# Nanobody substitutions at an inositol monophosphatase interface

The target is inositol monophosphatase from Pseudomonadota.

Target sequence: MIRETAAAELLPRFRNLSRDDVRQKRPNDFVTVADVAAEQRLASGLAKILPGVPVVGEEAVEDDAGLLDLIGRPGEMCWIVDPLDGTANFAAGRATFAIIVALVADGRTIGGWIFDVPNGRMAMALVGQGVTLDGTAVVGAPSVRSSAGFVGYRIRKAFDRQLPAVRRRGLGSVSTLRCAGIEYLEILAGRASFSIYRRTKPWDHAAGALMLAEAGGGAVRFDGGDYGPAQPIDAGLIGAPSQQALADVRAAFDALELPLLQPEED

Starting nanobody, numbered sequentially along the chain: QVQLVESGGGLVQSGDSLRLSCTASGRTSSILLSGWYRQAPGKRRELVADILSERFINYADSVKGRFTISRDNTKDTVYLQMNSLKPEDTAVYYCNAFIGSELESYWGKGTQVTVSS

Predicted starting complex, target first:
Amino acid sequence: MIRETAAAELLPRFRNLSRDDVRQKRPNDFVTVADVAAEQRLASGLAKILPGVPVVGEEAVEDDAGLLDLIGRPGEMCWIVDPLDGTANFAAGRATFAIIVALVADGRTIGGWIFDVPNGRMAMALVGQGVTLDGTAVVGAPSVRSSAGFVGYRIRKAFDRQLPAVRRRGLGSVSTLRCAGIEYLEILAGRASFSIYRRTKPWDHAAGALMLAEAGGGAVRFDGGDYGPAQPIDAGLIGAPSQQALADVRAAFDALELPLLQPEED
Amino acid sequence: QVQLVESGGGLVQSGDSLRLSCTASGRTSSILLSGWYRQAPGKRRELVADILSERFINYADSVKGRFTISRDNTKDTVYLQMNSLKPEDTAVYYCNAFIGSELESYWGKGTQVTVSS
Repeated sequence: MIRETAAAELLPRFRNLSRDDVRQKRPNDFVTVADVAAEQRLASGLAKILPGVPVVGEEAVEDDAGLLDLIGRPGEMCWIVDPLDGTANFAAGRATFAIIVALVADGRTIGGWIFDVPNGRMAMALVGQGVTLDGTAVVGAPSVRSSAGFVGYRIRKAFDRQLPAVRRRGLGSVSTLRCAGIEYLEILAGRASFSIYRRTKPWDHAAGALMLAEAGGGAVRFDGGDYGPAQPIDAGLIGAPSQQALADVRAAFDALELPLLQPEED
Repeated sequence: QVQLVESGGGLVQSGDSLRLSCTASGRTSSILLSGWYRQAPGKRRELVADILSERFINYADSVKGRFTISRDNTKDTVYLQMNSLKPEDTAVYYCNAFIGSELESYWGKGTQVTVSS
């Protein structure tokens, strides 16, 4: 179903959009006809898989923020969908974008899927059953100081101002692909060892946080609390594929004296 | 392919008990969630109970305290113990298994439960 959505709604439109097919919602925040069509197709397919389970999509929440209240209800399930993670990349013709799906039950993520559309890579995790990348089990490596990591663009200025201190703490090169889904896949593939995000929209992070936990690591808020898909969007998130790597990046983050940054616009 | 077979339905009187069983065969290694749904004539299919683990079980409000779901992973079998049955429980009961690795839901053909007043 996820692969079929990509083939029907994303790939035919990639590098084939007109000006009228793209709209800027906010600075650095875009939506295309592909996002809307993919979300509608995913919502329809997921409703057939688990009848009566609501779907919380990124684009639907833009029209009705009250849908966020469906996440985290005790004893209830919902799907969380990002039909096109990396919309700015997609609109610019850059081949770095993903579909992200999460299943939440009783406020906890129990299933996650990240599909790298241009490259055809699928990561998936089920709670208590580990994580796979293209069918191969992933187990996170121990911490490697000076390893590469991903830092979301909203906090990147603070890291750049402290670059010498970042390097002294063993946080090697930091970057962004402007696509959280692909960033999680790069961590699972062993090409990066941590992620740090200021804003934690559930459709970007619910699946990836589960995958890091199932690899043997985890994801924690800036205040030290555990990730949950209903957490405040500005609570922050530090993720790593092993507990040792998580402890190391956490300690390095805390030692940099990065105060809770005020949100950038949007 | 996964196949689900329900058993244990029948005609009973109000206040009676029934135990439904659902056995999965085929590729069952990635079953994340198992459950029971029911559909009365002219109504939508509704969740009755589902189970992820012994620590995560959901019931519809209308059956809480009367129905108990359980799962035996060694037999790939899900059970629904239905106590204190009411005429309102009359429906076709469908077994469901969610196969997370394929993002698919599988359904049994259903078993009829009829509760006479």

All structures and binding outcomes below are computed predictions, not experimental measurements.

## CDR1 and CDR3 near target Trp113 and Leu126

The mutant combining Ser29Thr in CDR1 with Gly100Phe in CDR3 scores level with the starting design, which is retained. Ser29 only brushes target Gln129, and threonine makes no lasting contact. Gly100 hydrogen bonds through its backbone to target Trp113, whereas phenylalanine lacks that bond and rests against target Gly111, Trp113, Met124, Ala125 and Leu126. The added nonpolar contact may simply offset the missing bond.

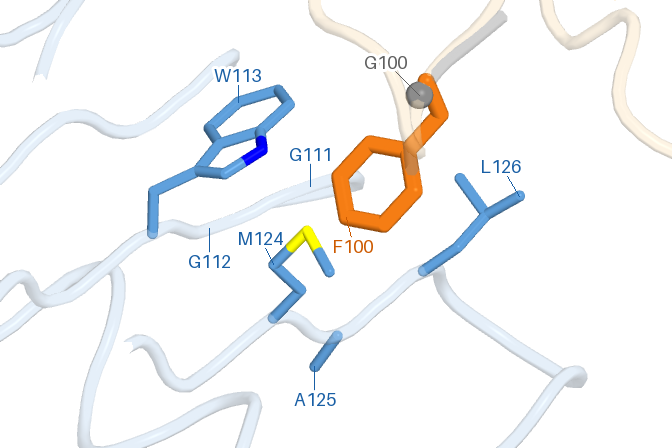
Gly100Phe beside target Trp113, Met124, Ala125 and Leu126, with the old side chain in gray, the new one in orange and target residues in blue. Each close-up shows one of several predicted models, with close polar atoms joined by dashes; only those that persist from model to model count as bonds in the text.

Gly100Met with Glu104Arg, both in CDR3, is disfavored by the calculation. Methionine puts a flexible chain where glycine bonds to target Trp113, and arginine reverses the charge of a residue with no steady partner. The mutant cannot be placed reliably on the target, so contacts do not reveal which substitution is responsible.

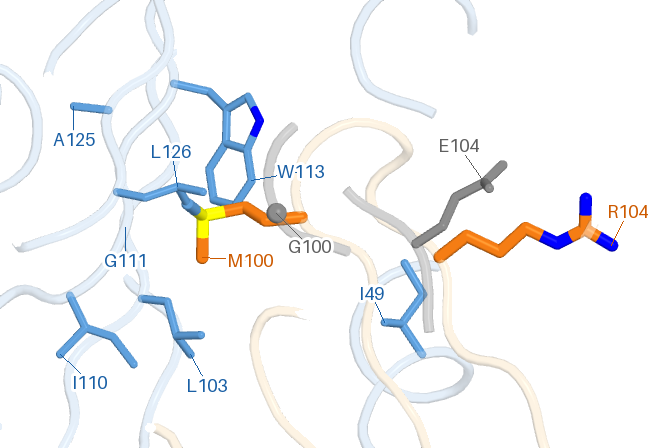
Gly100Met and Glu104Arg with target Ile49, Ile110, Trp113 and Leu126.

Leu32Glu in CDR1, paired with Gly100Leu, is expected to reduce affinity. Binder Leu32 lies against target Leu126, a nonpolar neighbor that offers a carboxylate little compensation for lost water. That is a plausible cost, but the binding mode is uncertain and the leucine at position 100 may also contribute.

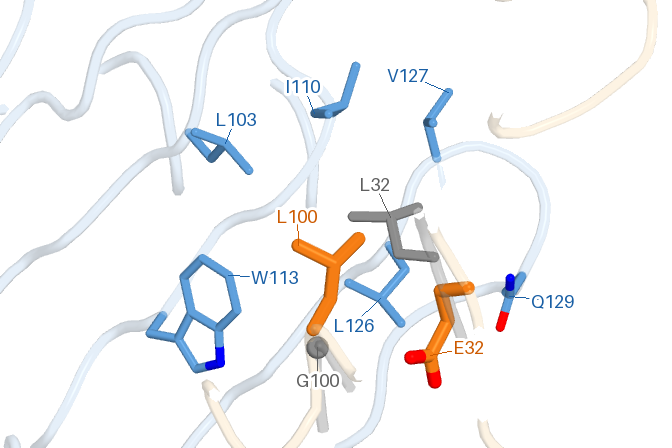
Leu32Glu and Gly100Leu with target Ile110, Trp113, Leu126 and Gln129.

The mutant carrying Leu32Gly and the CDR3 substitution Ser105Trp scores below the starting design. Glycine removes the side chain that meets target Leu126, while tryptophan adds considerable bulk where serine just reaches target Ile49. No dependable complex emerges, and either change could be the cause.

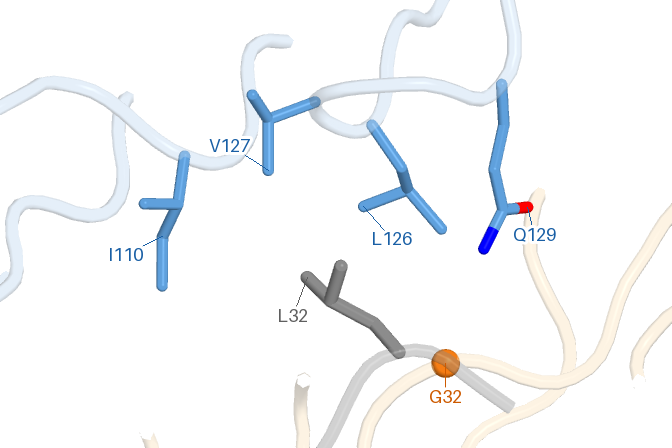
Leu32Gly with target Ile110, Leu126, Val127 and Gln129.

## CDR2 at target Gly75 to Met77

With Asn58Gln in CDR2, the modelled interface improves greatly. Asn58 has no steady target contact, but glutamine lies along target Gly75 and Glu76 and hydrogen bonds to the backbone of Met77. One extra methylene apparently brings the amide within reach of this strand. Elsewhere, binder Phe98 gains contact with target Leu50, while binder Leu32 parts from target Leu126. This mutant becomes the best design so far.

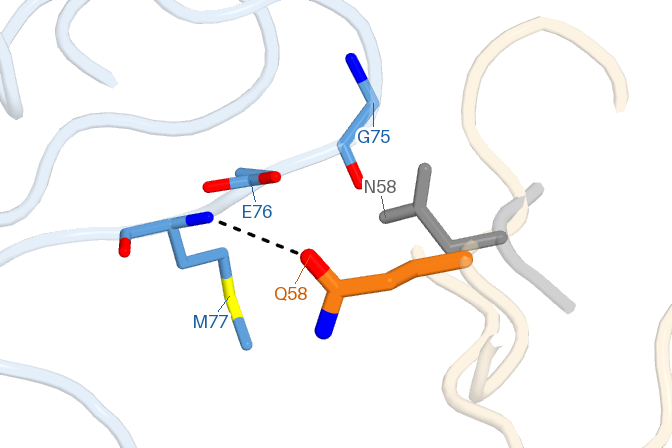
Asn58Gln with target Gly75, Glu76 and Met77.

## The nonpolar surface around target Leu50 and Trp79

Leu33Thr in CDR1 together with Leu103Ile in CDR3 scores below the best design so far. Binder Leu33 covers target Leu50 and Met77, whereas the smaller, more polar threonine only grazes Met77. Binder Leu103 meets target Met1, Ile2, Trp79 and Trp113, and isoleucine keeps just Ile2 and Trp113. Both substitutions thin the hydrophobic contact, and the hydrogen bond from binder Gln58 also disappears, so the cost cannot be assigned to one site.

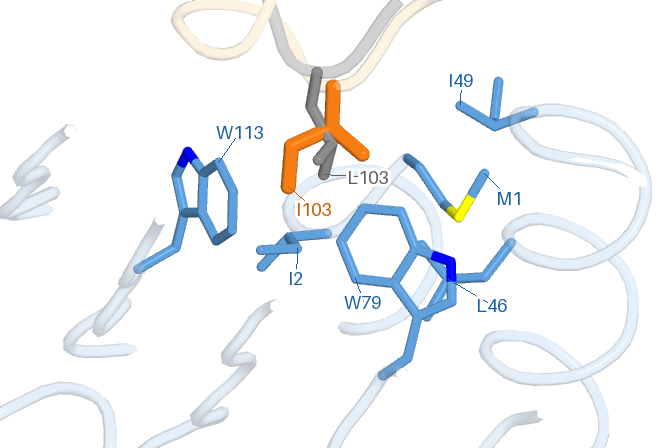
Binder Leu103Ile with target Met1, Ile2, Trp79 and Trp113.

Leu52Met in CDR2 and Phe98Lys in CDR3 together are expected to reduce affinity sharply. Binder Phe98 sits among target Ile49, Leu50, Trp79, Leu103 and Trp113, and lysine retains only Ile49. The nanobody shifts, with Met52 meeting target Leu50, Met77 and Leu103 in place of the Ile110 that Leu52 touches. New salt bridges, from binder Arg55 to target Asp106 and binder Glu102 to target Arg3, do not compensate. A charged group is probably a poor substitute for a ring in such hydrophobic surroundings, although the two substitutions are not separated.

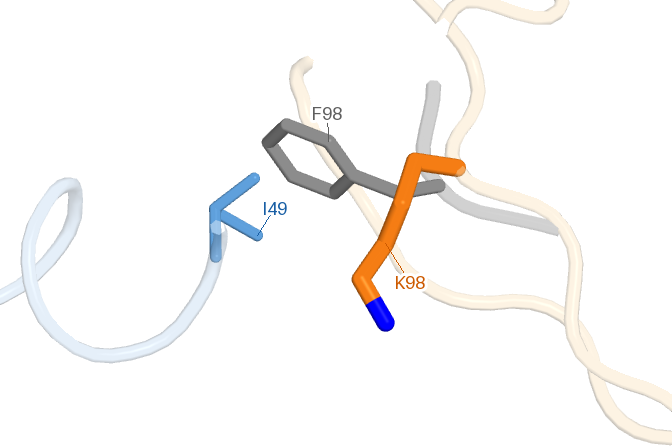
Phe98Lys with target Ile49, the earlier binder being superposed on the mutant's pose.

The CDR3 pair Phe98Leu and Glu104Asp is disfavored by the calculation. Leucine stays nonpolar but makes only glancing contact with target Ile49, Leu50, Trp79 and Leu103, and none with Trp113. Glutamate and aspartate at position 104 both merely skim target Ile49. The larger change is at position 98, which suggests that hydrophobicity alone cannot replace the breadth of the phenyl ring.

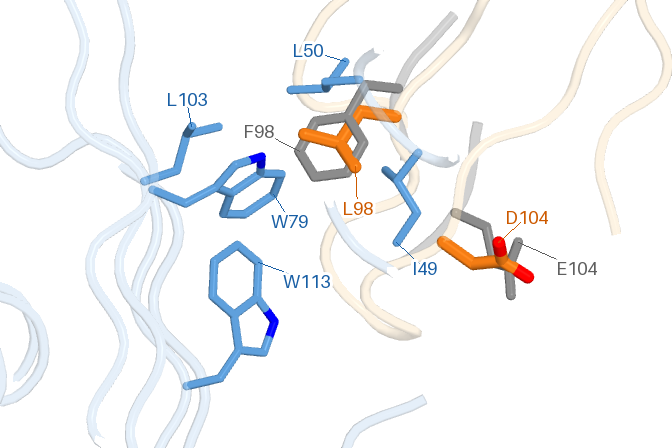
Phe98Leu and Glu104Asp with target Ile49, Leu50, Trp79, Leu103 and Trp113.

## CDR3 from target Ile49 to Leu126

Ile57Lys in CDR2 combined with Gly100Trp is expected to enhance affinity. Neither residue at position 57 holds a target contact. Tryptophan preserves the backbone hydrogen bond to target Trp113 and spreads its indole over Trp113, Ala125 and Leu126. Binder Leu32 returns to target Leu126, though binder Gln58 loses its hydrogen bond. Adding buried surface while keeping the Trp113 bond is the likeliest explanation, but tryptophan is not tested alone. Both substitutions are carried forward.

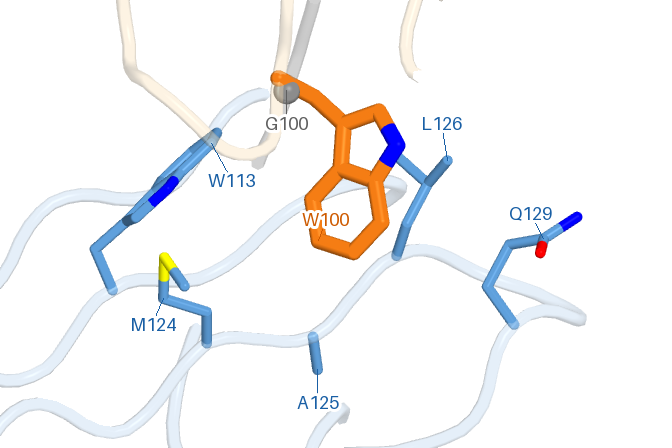
Gly100Trp with target Trp113, Met124, Ala125, Leu126 and Gln129.

The CDR3 mutant with Leu103Met and Ser105Tyr scores far below the best design so far, and its position on the target is unresolved. In the parent, binder Leu103 nestles against target Ile2, Trp79 and Trp113, while Ser105 touches target Ile49 and hydrogen bonds to its backbone. Methionine changes the shape of the first contact, and tyrosine is probably too long to reproduce the second.

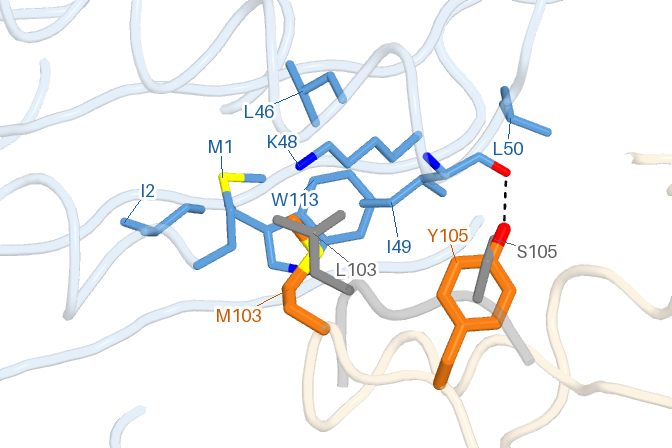
Binder Leu103Met and Ser105Tyr with target Ile2, Leu46, Ile49 and Trp113.

When Gln58Arg accompanies Trp100Ile, the modelled interface deteriorates. Arginine makes fuller contact with target Gly75, Glu76 and Met77 than glutamine, which by now touches them only lightly. Isoleucine meets target Leu103, Trp113 and Leu126, but gives up Ala125 and the backbone hydrogen bond to Trp113. Binder Leu32 also leaves target Leu126. These losses point toward position 100, without excluding a cost from arginine.

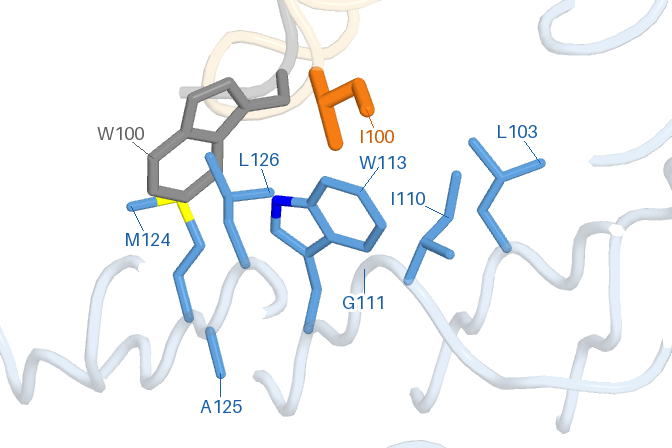
Trp100Ile with target Leu103, Trp113, Ala125 and Leu126.

Phe98Ile with Ser101Phe, both in CDR3, is strongly disfavored by the calculation. Of the target residues Ile49, Leu50 and Trp79 that Phe98 contacts here, isoleucine keeps only Ile49. Phe101 settles against target Met124, which serine scarcely reaches, but the nanobody moves. Binder Leu33, Tyr37 and Leu103 lose target Met77, Pro51 and Ile2, respectively. The result fits a need for the ring at position 98, though Phe101 could also drive the displacement.

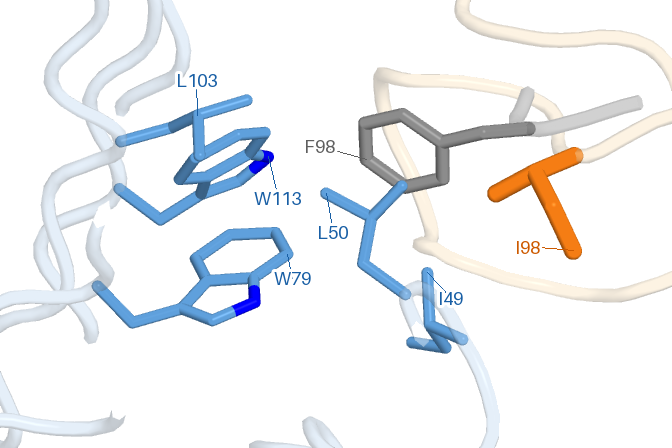
Phe98Ile with target Ile49, Leu50, Trp79, Leu103 and Trp113.

For Phe98Tyr with Leu103Arg, a large drop in affinity is expected. These substitutions bring a hydroxyl and a positive charge to the binder positions that flank target Trp79. Burying either without a polar partner would be costly, but the calculation finds no trustworthy arrangement in which to check this.

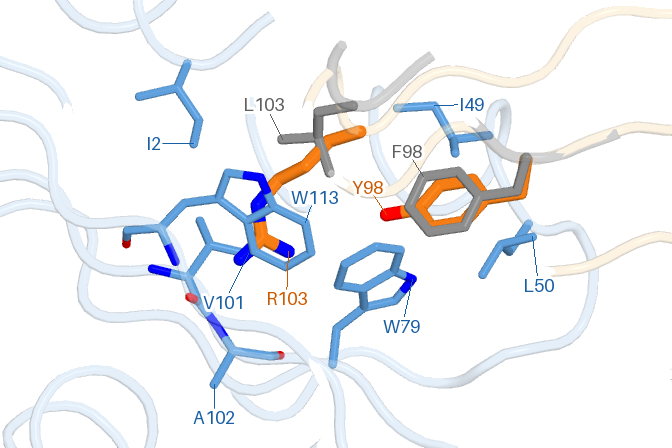
Binder Leu103Arg and Phe98Tyr with target Ile2, Ile49, Trp79 and Trp113, the mutant being superposed on the earlier design's pose.

Leu103Trp alone scores far below the best design so far and yields no well-defined complex. Tryptophan is hydrophobic, like the leucine it replaces, so the space between target Ile2, Trp79 and Trp113 probably selects for size and shape. That reading also fits the mutants containing isoleucine, methionine or arginine here.

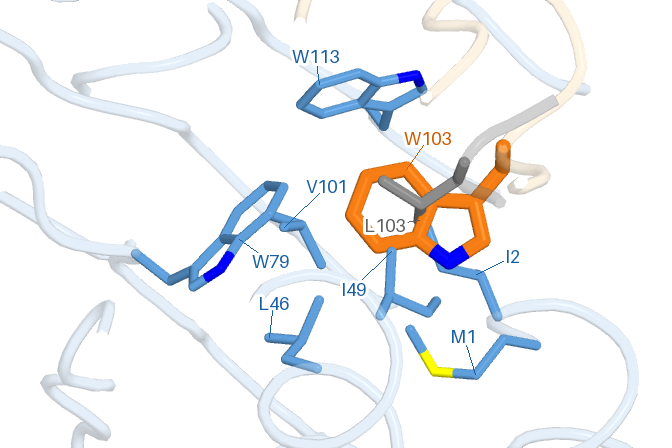
Binder Leu103Trp with target Met1, Ile2, Leu46, Trp79 and Trp113.

## CDR1 and CDR3 near target Met77 and Leu126

Leu33Ile with Asn96Thr, at the base of CDR3, is favored by the calculation. Isoleucine keeps leucine's contacts with target Leu50 and Met77, and threonine drops the faint contact of Asn96 with target Ile49. Binder Trp100 now also reaches target Gln129. These small differences do not clearly explain the gain, although both new residues are β-branched and might steady the binder's backbone. The pair is carried forward.

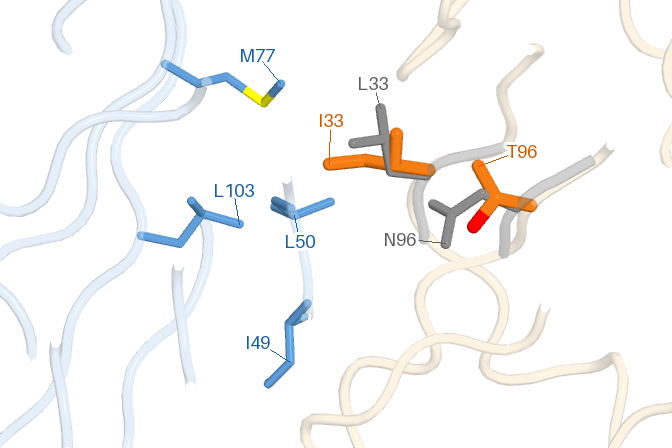
Leu33Ile and Asn96Thr with target Ile49, Leu50, Met77 and Leu103.

With Leu32Trp, the modelled interface deteriorates. Leucine touches target Leu126, but tryptophan finds no stable partner and the nanobody changes position. Binder Ile33 loses target Leu50 and Met77, and framework Tyr37 loses its hydrogen bond to the backbone of target Pro51. New contacts, including a salt bridge from binder Arg55 to target Asp106, do not make up the difference. The indole may be too bulky for the original arrangement.

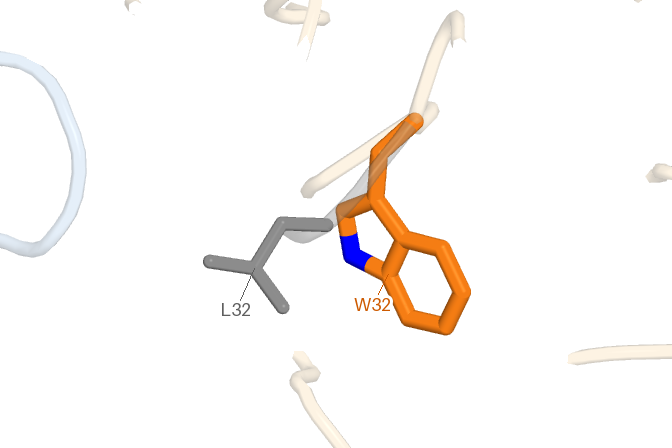
Leu32Trp, with the earlier binder superposed on the mutant's pose and no target residue near enough to be drawn.

Trp100His is strongly disfavored by the calculation. Histidine maintains the backbone hydrogen bond to target Trp113 and the contact with Leu126, but relinquishes Ala125 and Gln129. Binder Phe98 also loses target Leu50 and Trp113, and the Tyr37 hydrogen bond disappears, while the Arg55 salt bridge forms again. The smaller, more polar ring seems to cover this surface poorly and to loosen contacts elsewhere.

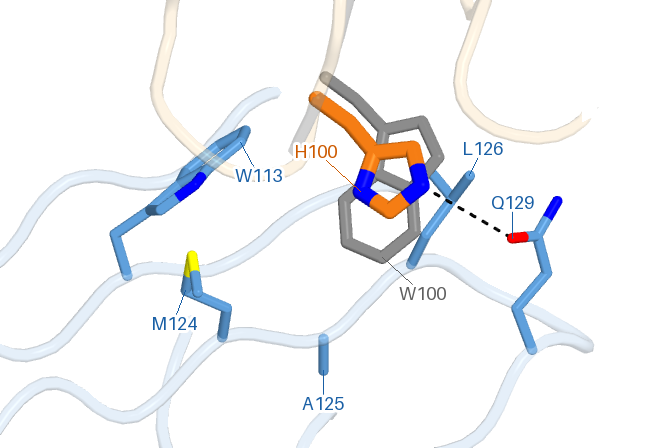
Trp100His with target Trp113, Ala125, Leu126 and Gln129.

## The interface as a whole

The best design overall carries Leu33Ile, Ile57Lys, Asn58Gln, Asn96Thr and Gly100Trp. It scores far above the starting nanobody, and its interface is predicted with confidence.

Final sequence: QVQLVESGGGLVQSGDSLRLSCTASGRTSSILISGWYRQAPGKRRELVADILSERFKQYADSVKGRFTISRDNTKDTVYLQMNSLKPEDTAVYYCTAFIWSELESYWGKGTQVTVSS

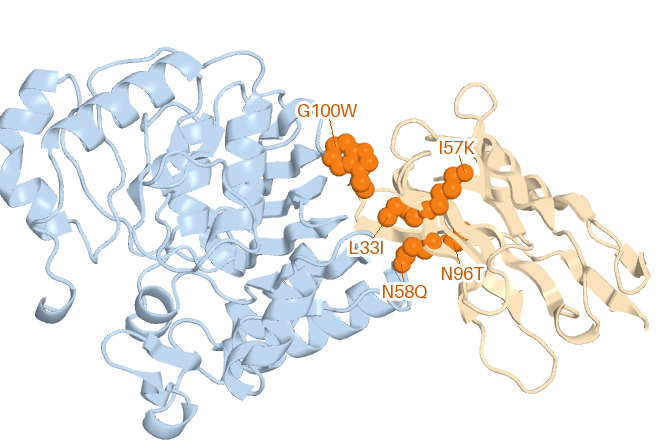
The final complex, with the target in pale blue, the binder in pale orange and side chains that differ from the start as orange spheres.

The predictions favor a largely hydrophobic interface centered on CDR3. They prefer phenylalanine at binder position 98, against target Ile49, Leu50, Trp79 and Trp113, and leucine at 103, against target Met1, Ile2, Trp79 and Trp113. At position 100 they favor tryptophan, which covers target Ala125, Leu126 and Gln129 while its backbone bonds to Trp113.

Around this center, binder Leu32, Ile33 and Leu52 supply medium-sized aliphatic contacts with target Leu126, Leu50 and Met77, and Ile110, respectively. Binder Phe56 spans target Gly75 to Met77, Ala105 and Asp106. Binder Ser105 and Tyr37 hydrogen bond to the target backbone at Ile49 and Pro51, and framework Trp107 also rests on Pro51. Glutamine is preferred to asparagine at binder position 58, although its initial contacts do not persist.

The calculations argue against tryptophan at binder positions 32 and 103 and histidine at 100. Less directly, because the evidence comes from paired substitutions, they discourage charges at 32, 98 and 103, aliphatic residues at 98 and 100, and large rings at 105. No mutant that gains a peripheral salt bridge at the expense of the hydrophobic contacts is predicted to bind more tightly.